# Designing a minibinder against a DUF4265 domain-containing protein

Our target is a DUF4265 domain-containing protein: MILYSLRGQYPQQLPDRIILSDGFTRTGGNYTPEEIADAGYFAVEVPDYDPLIYQLNWDGIEFSLELIPPPTPTPNWLEFSRLMLINPEFNQFYNQLFTVSPLVAGSLQVALTQVATLGQSESFALIWSLISPNIPPGYREQWVMYAQENHLPTDFIEILLS

We start from this minibinder: DPDEDVRQFLSLLGGLVDKIKSEALLSAFVRIFADALEQASDPEIVEEHYRRVSARIKNPALREQLRRSYERIMRELRRR

Computed backbone of the complex, before any changes:
């Protein structure tokens, strides 16, 4: 199928009226190729494609086909939080934290509850920035895997790694 | 010292305030900081840490929210 781009605009069917470079108007849709080009249009081929698999992209010159991206899974904040609470390394770290500062440990527990029930990570990010230097090497690998397996946002996974 | 834990926690939180760039993070910070102030038994600790942090909160609504919490906390401490 052939459509026409006006100076790189998204291609459409030729209009019923075009304006030539001298300001003269042509009507009725019976244009010569020379008139079409003089008005600023160029022909663009629309490729055949399966719209269930591909989508069109326009770059100002030609169409190209892009794969339709798969749907993004919904984050499962509750399952992530459940896995954290039963994880032996996390429980050991929490207990050590509680010995040093019950207020920091309690704030982490509240922040994790907000993640679990509300999907809100702001309090978690703040408390994590205070405690993450004290996380033993190798402990957070499983926690990151829990977040990835439950489709948590990249921003949250970056908090865990920070 | 019965307030050693809360004093340390308030100092750690206070060190974060200038690093917060998001209004959502700042809102969470104000709530956590106010809850921490509420755990103090000494009004001098509450006043010191409030003063240090309040001036660094650039959002007027959140600064006023912290101020109201501070005044409530100070009234409760003075009644004890």
């Amino acid at each position: 199928m052939i459509l026409y781009s006006l100076r790189g605009q998204y291609p459409q069917q030729l209009p019923d009226r075009i304006i030539l470079s001298d300001g003269f108007t042509r009507t009725g849709g019976n244009y010569t190729p020379e008139e079409i080009a003089d008005a600023g249009y160029f022909a663009v081929e629309v490729p055949d494609y399966d719209p269930l698999i591909y989508q069109l992209n326009w770059d100002g010159i030609e169409f190209s086909l892009e794969l339709i991206p798969p749907p993004t899974p919904t984050p499962n904040w509750l399952e992530f939080s459940r896995l954290m609470l039963i994880n032996p390394e996390f429980n050991q770290f929490y207990n050590q934290l509680f010995t040093v500062s019950p207020l920091v440990a309690g704030s982490l527990q509240v922040a994790l509850t907000q993640v679990a029930t509300l999907g809100q990570s702001e309090s978690f990010a703040l408390i994590w920035s205070l405690i993450s230097p004290n996380i033993p090497p190798g402990y957070r690998e499983q926690w990151v895997m829990y977040a990835q397996e439950n489709h948590l946002p990249t921003d949250f996974i970056e908090i865990l790694l920070s | 010292d019965p307030d050693e834990d809360v004093r340390q926690f308030l100092s750690l939180l206070g060190g974060l305030v200038d690093k917060i760039k998001s209004e959502a993070l700042l809102s969470a910070f104000v709530r956590i900081f106010a809850d921490a102030l509420e755990q103090a038994s000494d009004p001098e600790i509450v006043e010191e840490h409030y003063r240090r942090v309040s001036a660094r909160i650039k959002n007027p609504a959140l600064r006023e929210q912290l101020r109201r919490s501070y005044e409530r906390i100070m009234r409760e401490l003075r009644r004890r």

Every structure and every effect on binding that we discuss is predicted by computation rather than measured.

## Trial 1

We begin in the binder's second helix, where L25 rests against the target's E122 and L126. L to A at position 25 is worth a look, because it impairs predicted binding. The variant finds no reliable placement on the target. Alanine probably lacks the reach this position needs, so we keep the starting design as the parent sequence.

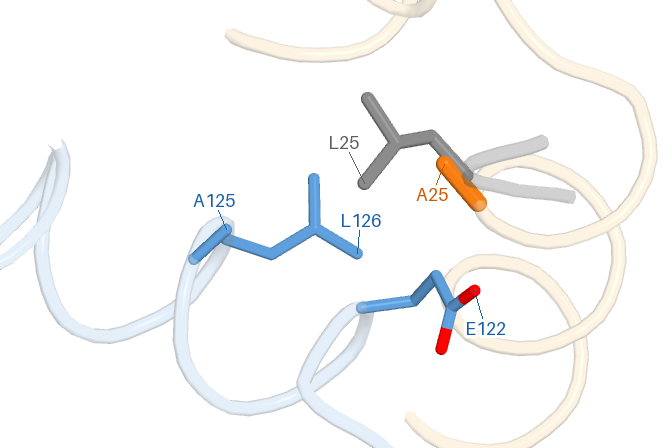
L to A at binder position 25, with the old side chain in gray, the new one in orange, and target residues E122, A125 and L126 in blue. Throughout, dashed lines are the polar contacts of just the one model drawn; only those that persist from model to model count as bonds in the text.

## Trial 2

Next comes L to F at position 12, in the first helix, where the leucine touches the target's L130. The predicted verdict is a greatly impaired binder. We get no trustworthy complex to inspect, but a rigid aromatic ring may be too bulky for this spot.

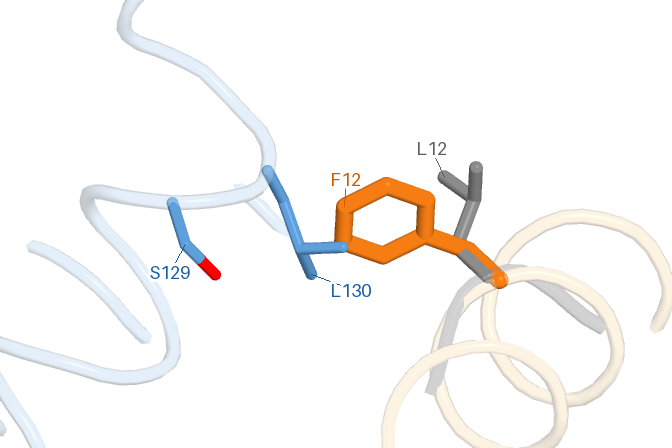
L to F at binder position 12, overlaid on the parent's pose, with target S129 and L130.

## Trial 3

Consider A to G at position 24 together with I to V at position 32. In the second helix, the alanine meets target E122 and the isoleucine meets target S123. Relative to the parent sequence, predicted affinity is lowered, and the binding geometry becomes uncertain. Both mutations remove a little contact surface, and glycine can loosen a helix, so either could be responsible.

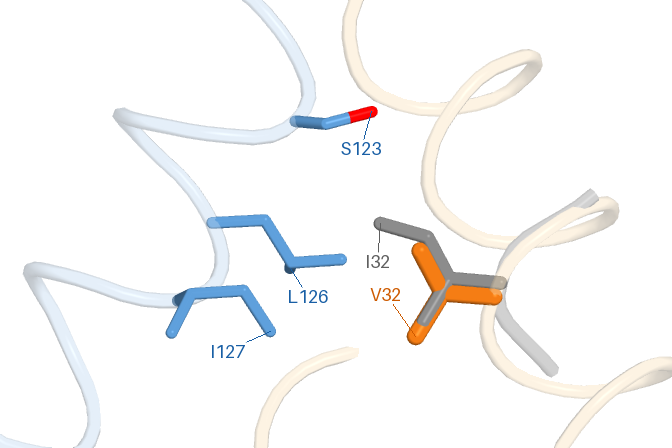
I to V at binder position 32, with target S123, L126 and I127.

## Trial 4

Now the mutation is D to T at position 5. This first-helix aspartate lies against the target's S101 and L103, making hydrogen bonds to the serine and to the leucine's backbone. The modelled hold on the target is much looser. No clear binding mode emerges, perhaps because a neutral threonine cannot accept hydrogen bonds the way the carboxylate does.

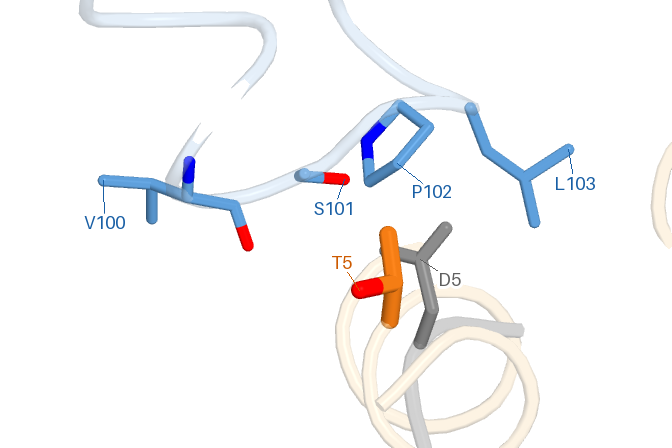
D to T at binder position 5, overlaid on the parent's pose, with target V100, S101, P102 and L103.

## Trial 5

Here we pair Q to N at position 39 with R to Q at position 80. The binder's Q39 reaches from the second helix to target L103, while its terminal R80 has no lasting contact. According to the prediction, the pair makes the binder far worse at holding the target, and its placement is unresolved. Shortening residue 39 is the natural suspect, though this trial cannot separate the two.

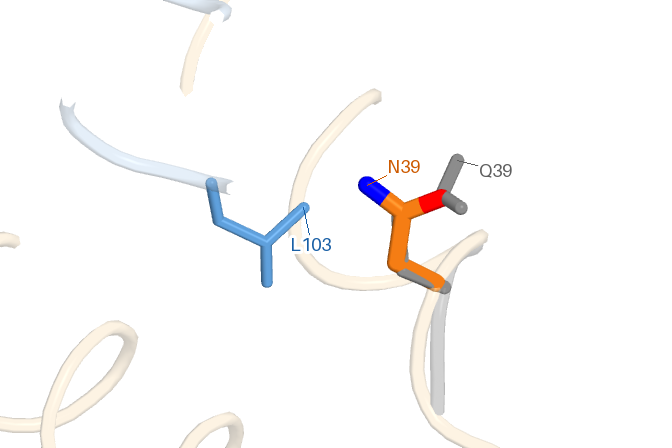
Q to N at binder position 39, overlaid on the parent's pose, with target L103.

## Trial 6

Back in the first helix, the binder's F9 sits against the target's L103, V104 and I127. Carrying F to K at position 9, the binder is predicted to fall far short of the parent sequence. It has no convincing bound arrangement. We can infer that a charged, flexible lysine is a poor partner for three hydrophobic side chains.

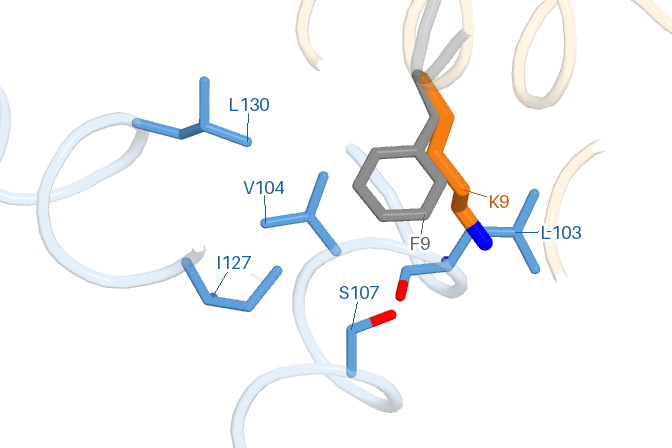
F to K at binder position 9, overlaid on the parent's pose, with target L103, V104, S107, I127 and L130.

## Trial 7

The binder's A28, in the second helix, touches target E122 with just a methyl group for a side chain. A to L at position 28 deserves a look, because it severely impairs computed binding. The new contacts cannot be read with confidence. The likely problem is room, since leucine could hold two closely approaching surfaces apart.

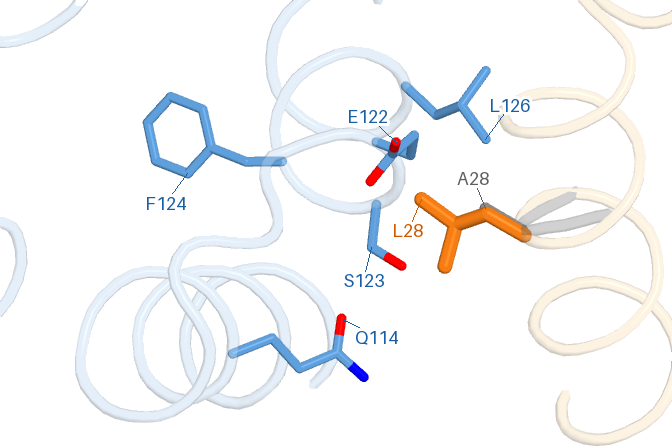
A to L at binder position 28, overlaid on the parent's pose, with target Q114, E122, S123, F124 and L126.

## Trial 8

Our next variant has L to F at position 16, where the first-helix leucine leans on target L130. The computed verdict is a much weaker binder, without a well-defined position on the target. Phenylalanine is hydrophobic too, which suggests that size and shape matter here.

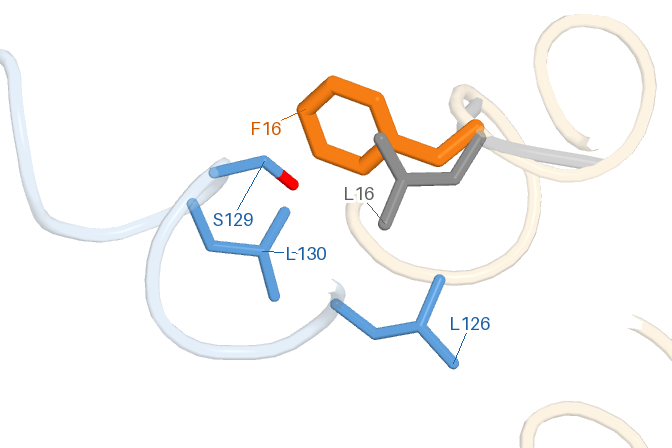
L to F at binder position 16, overlaid on the parent's pose, with target L126, S129 and L130.

## Trial 9

Consider E to G at position 44 with R to S at position 52. Both lie in the binder's third helix, and neither original residue consistently touches the target. Relative to the parent sequence, predicted affinity is raised. The new residues make no steady contact either, so contacts do not explain the gain, and we cannot credit one mutation alone. Both go forward into the parent sequence.

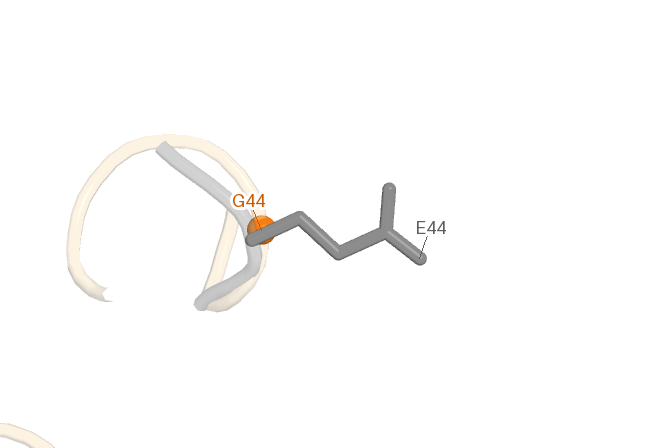
E to G at binder position 44, with no target residue near enough to draw.

## Trial 10

The mutations now are A to L at position 28 and Q to V at position 39, replacing residues that touch target E122 and L103, respectively. The expected hold on the target is far looser, and no dependable complex forms in the model. Leucine 28 is harmful by itself in trial 7, so crowding may again be enough, which leaves the valine's effect unknown.

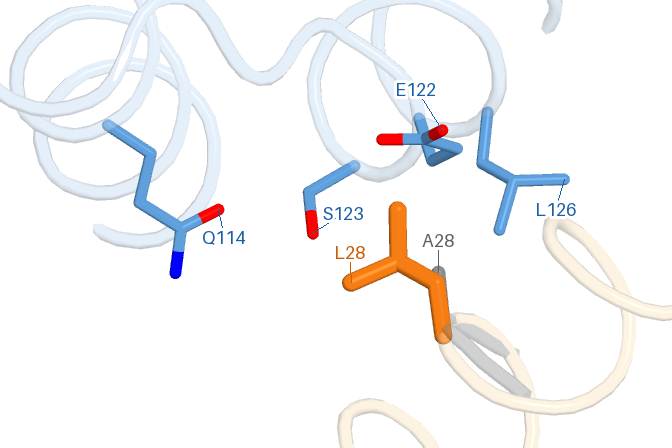
A to L at binder position 28, overlaid on the parent's pose, with target Q114, E122, S123 and L126.

## Trial 11

We return to the binder's L12 and its contact with target L130. According to the prediction, L to V at position 12 makes the binder much worse at holding the target. We cannot say where the valine ends up. It branches right beside the backbone, and that shape may fit poorly here, at least in this parent sequence.

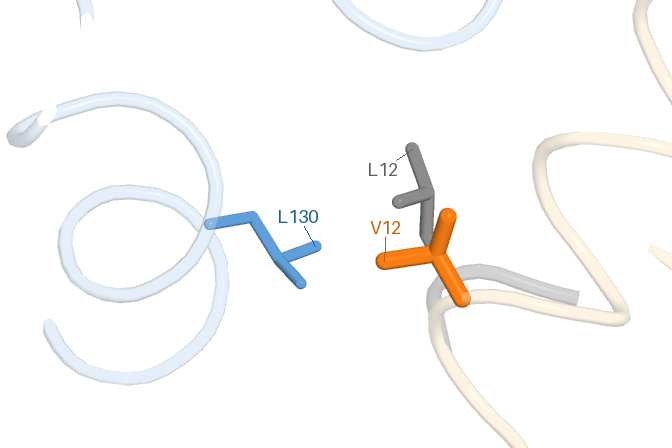
L to V at binder position 12, with target L130.

## Trial 12

In the current parent sequence, F9 contacts the target's L103, V104, S107 and I127. With F to H at position 9, the binder greatly underperforms the parent sequence in predicted binding, and its docking is uncertain. Histidine keeps a ring but is smaller and more polar. Taken with the lysine result, this suggests that the patch needs a large nonpolar surface.

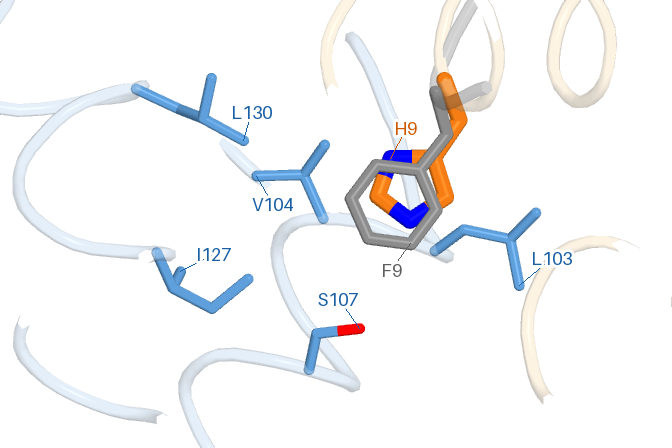
F to H at binder position 9, overlaid on the parent's pose, with target L103, V104, S107, I127 and L130.

## Trial 13

The binder's L12 touches target L130, and its A24 touches target E122. L to V at position 12 with A to Y at position 24 is worth examining, because the pair sharply impairs modelled binding. There is no reliable interface to read. The valine alone already causes a large loss, so we learn little about the tyrosine.

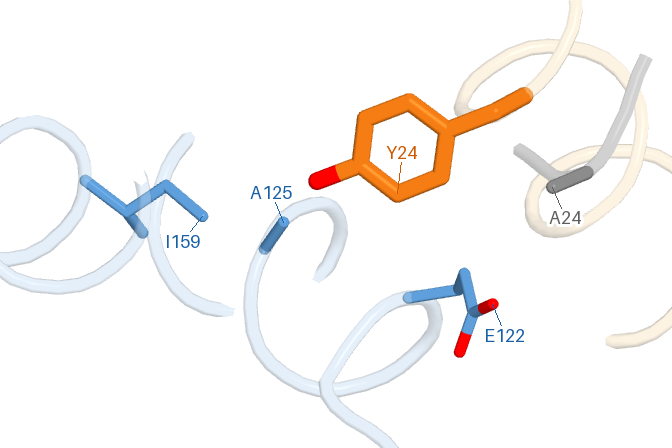
A to Y at binder position 24, with target E122, A125 and I159.

## Trial 14

Next is D to L at position 5, where the aspartate still hydrogen bonds to target S101 and the backbone of target L103. The predicted verdict is a badly impaired binder with no settled orientation. Leucine's side chain cannot make those bonds. As with threonine, losing the carboxylate is a plausible cause.

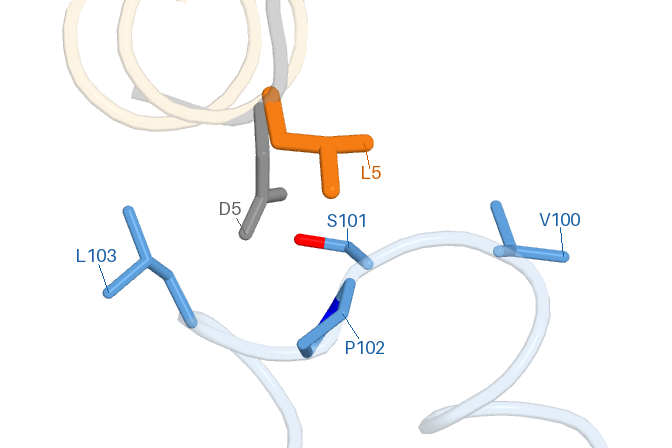
D to L at binder position 5, overlaid on the parent's pose, with target V100, S101, P102 and L103.

## Trial 15

Consider L to R at position 25, where the leucine lies against target E122 and L126. Relative to the parent sequence, predicted affinity is greatly raised. The arginine keeps the contact with target E122 and touches target A125 in place of L126. Its long chain probably offers the reach that alanine lacks, and its positive charge may suit the glutamate, although no salt bridge is identified. This mutation joins the parent sequence.

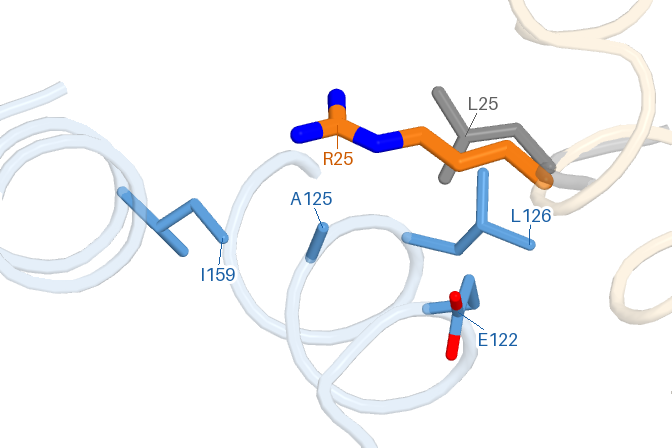
L to R at binder position 25, with target E122, A125, L126 and I159.

## Trial 16

The mutation here is L to G at position 12, removing a side chain that meets target L130. The modelled hold is neither appreciably tighter nor looser. Glycine only grazes target L130, but the binder's F9 and L13 now contact it and may compensate. The binder's R25, absent when valine and phenylalanine are tried here, may also make the interface more forgiving. The parent sequence keeps its leucine.

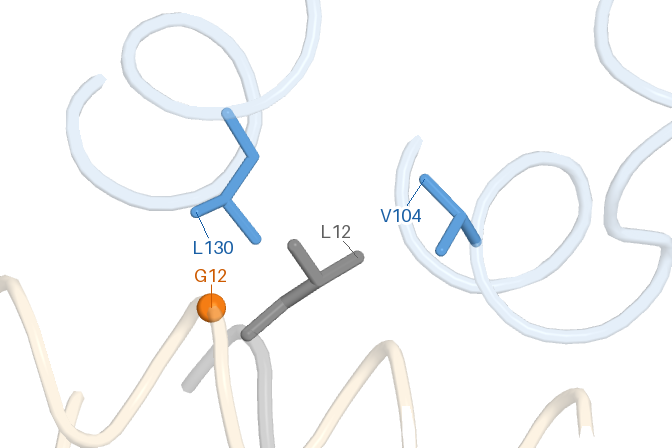
L to G at binder position 12, with target V104 and L130.

## What this target wants from a binder

Our best design carries L to R at position 25, E to G at position 44 and R to S at position 52. It has a confidently modelled interface and is predicted to bind far better than the starting design.

Here is its sequence: DPDEDVRQFLSLLGGLVDKIKSEARLSAFVRIFADALEQASDPGIVEEHYRSVSARIKNPALREQLRRSYERIMRELRRR

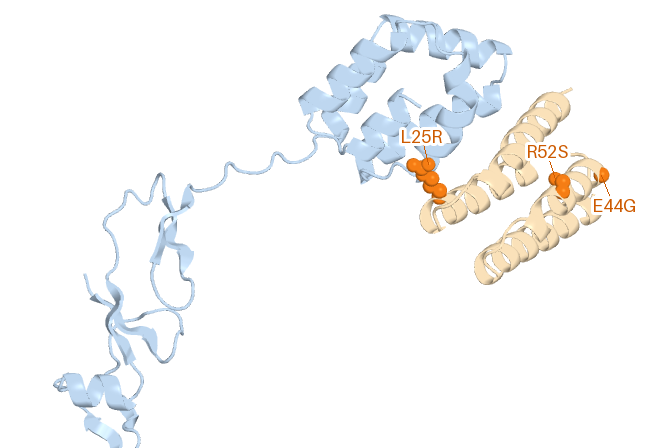
The whole final complex, with the target in pale blue, the binder in pale orange, and side chains that differ from the start as orange spheres.

The predictions favor a binder that covers the target's hydrophobic L103, V104, L126, I127 and L130 with well-fitted nonpolar side chains. On the binder's first helix, that means phenylalanine at position 9, rather than lysine or histidine, and leucine at positions 12 and 16. Phenylalanine is disfavored at both leucine sites, as is valine at 12, although glycine at 12 is tolerated in the best design. Binder position 5 prefers aspartate to threonine or leucine, even though the final model shows it only resting on target L103, without the earlier hydrogen bonds.

On the second helix, the predictions favor a long, positively charged arginine at position 25 and a small alanine at position 28, both beside target E122. The binder's A24, I32 and Q39 are reasonable to keep, but we only see them changed in pairs. The models chiefly warn us against polarity at position 9, extra bulk at 12, 16 and 28, and a side chain as short as alanine at 25.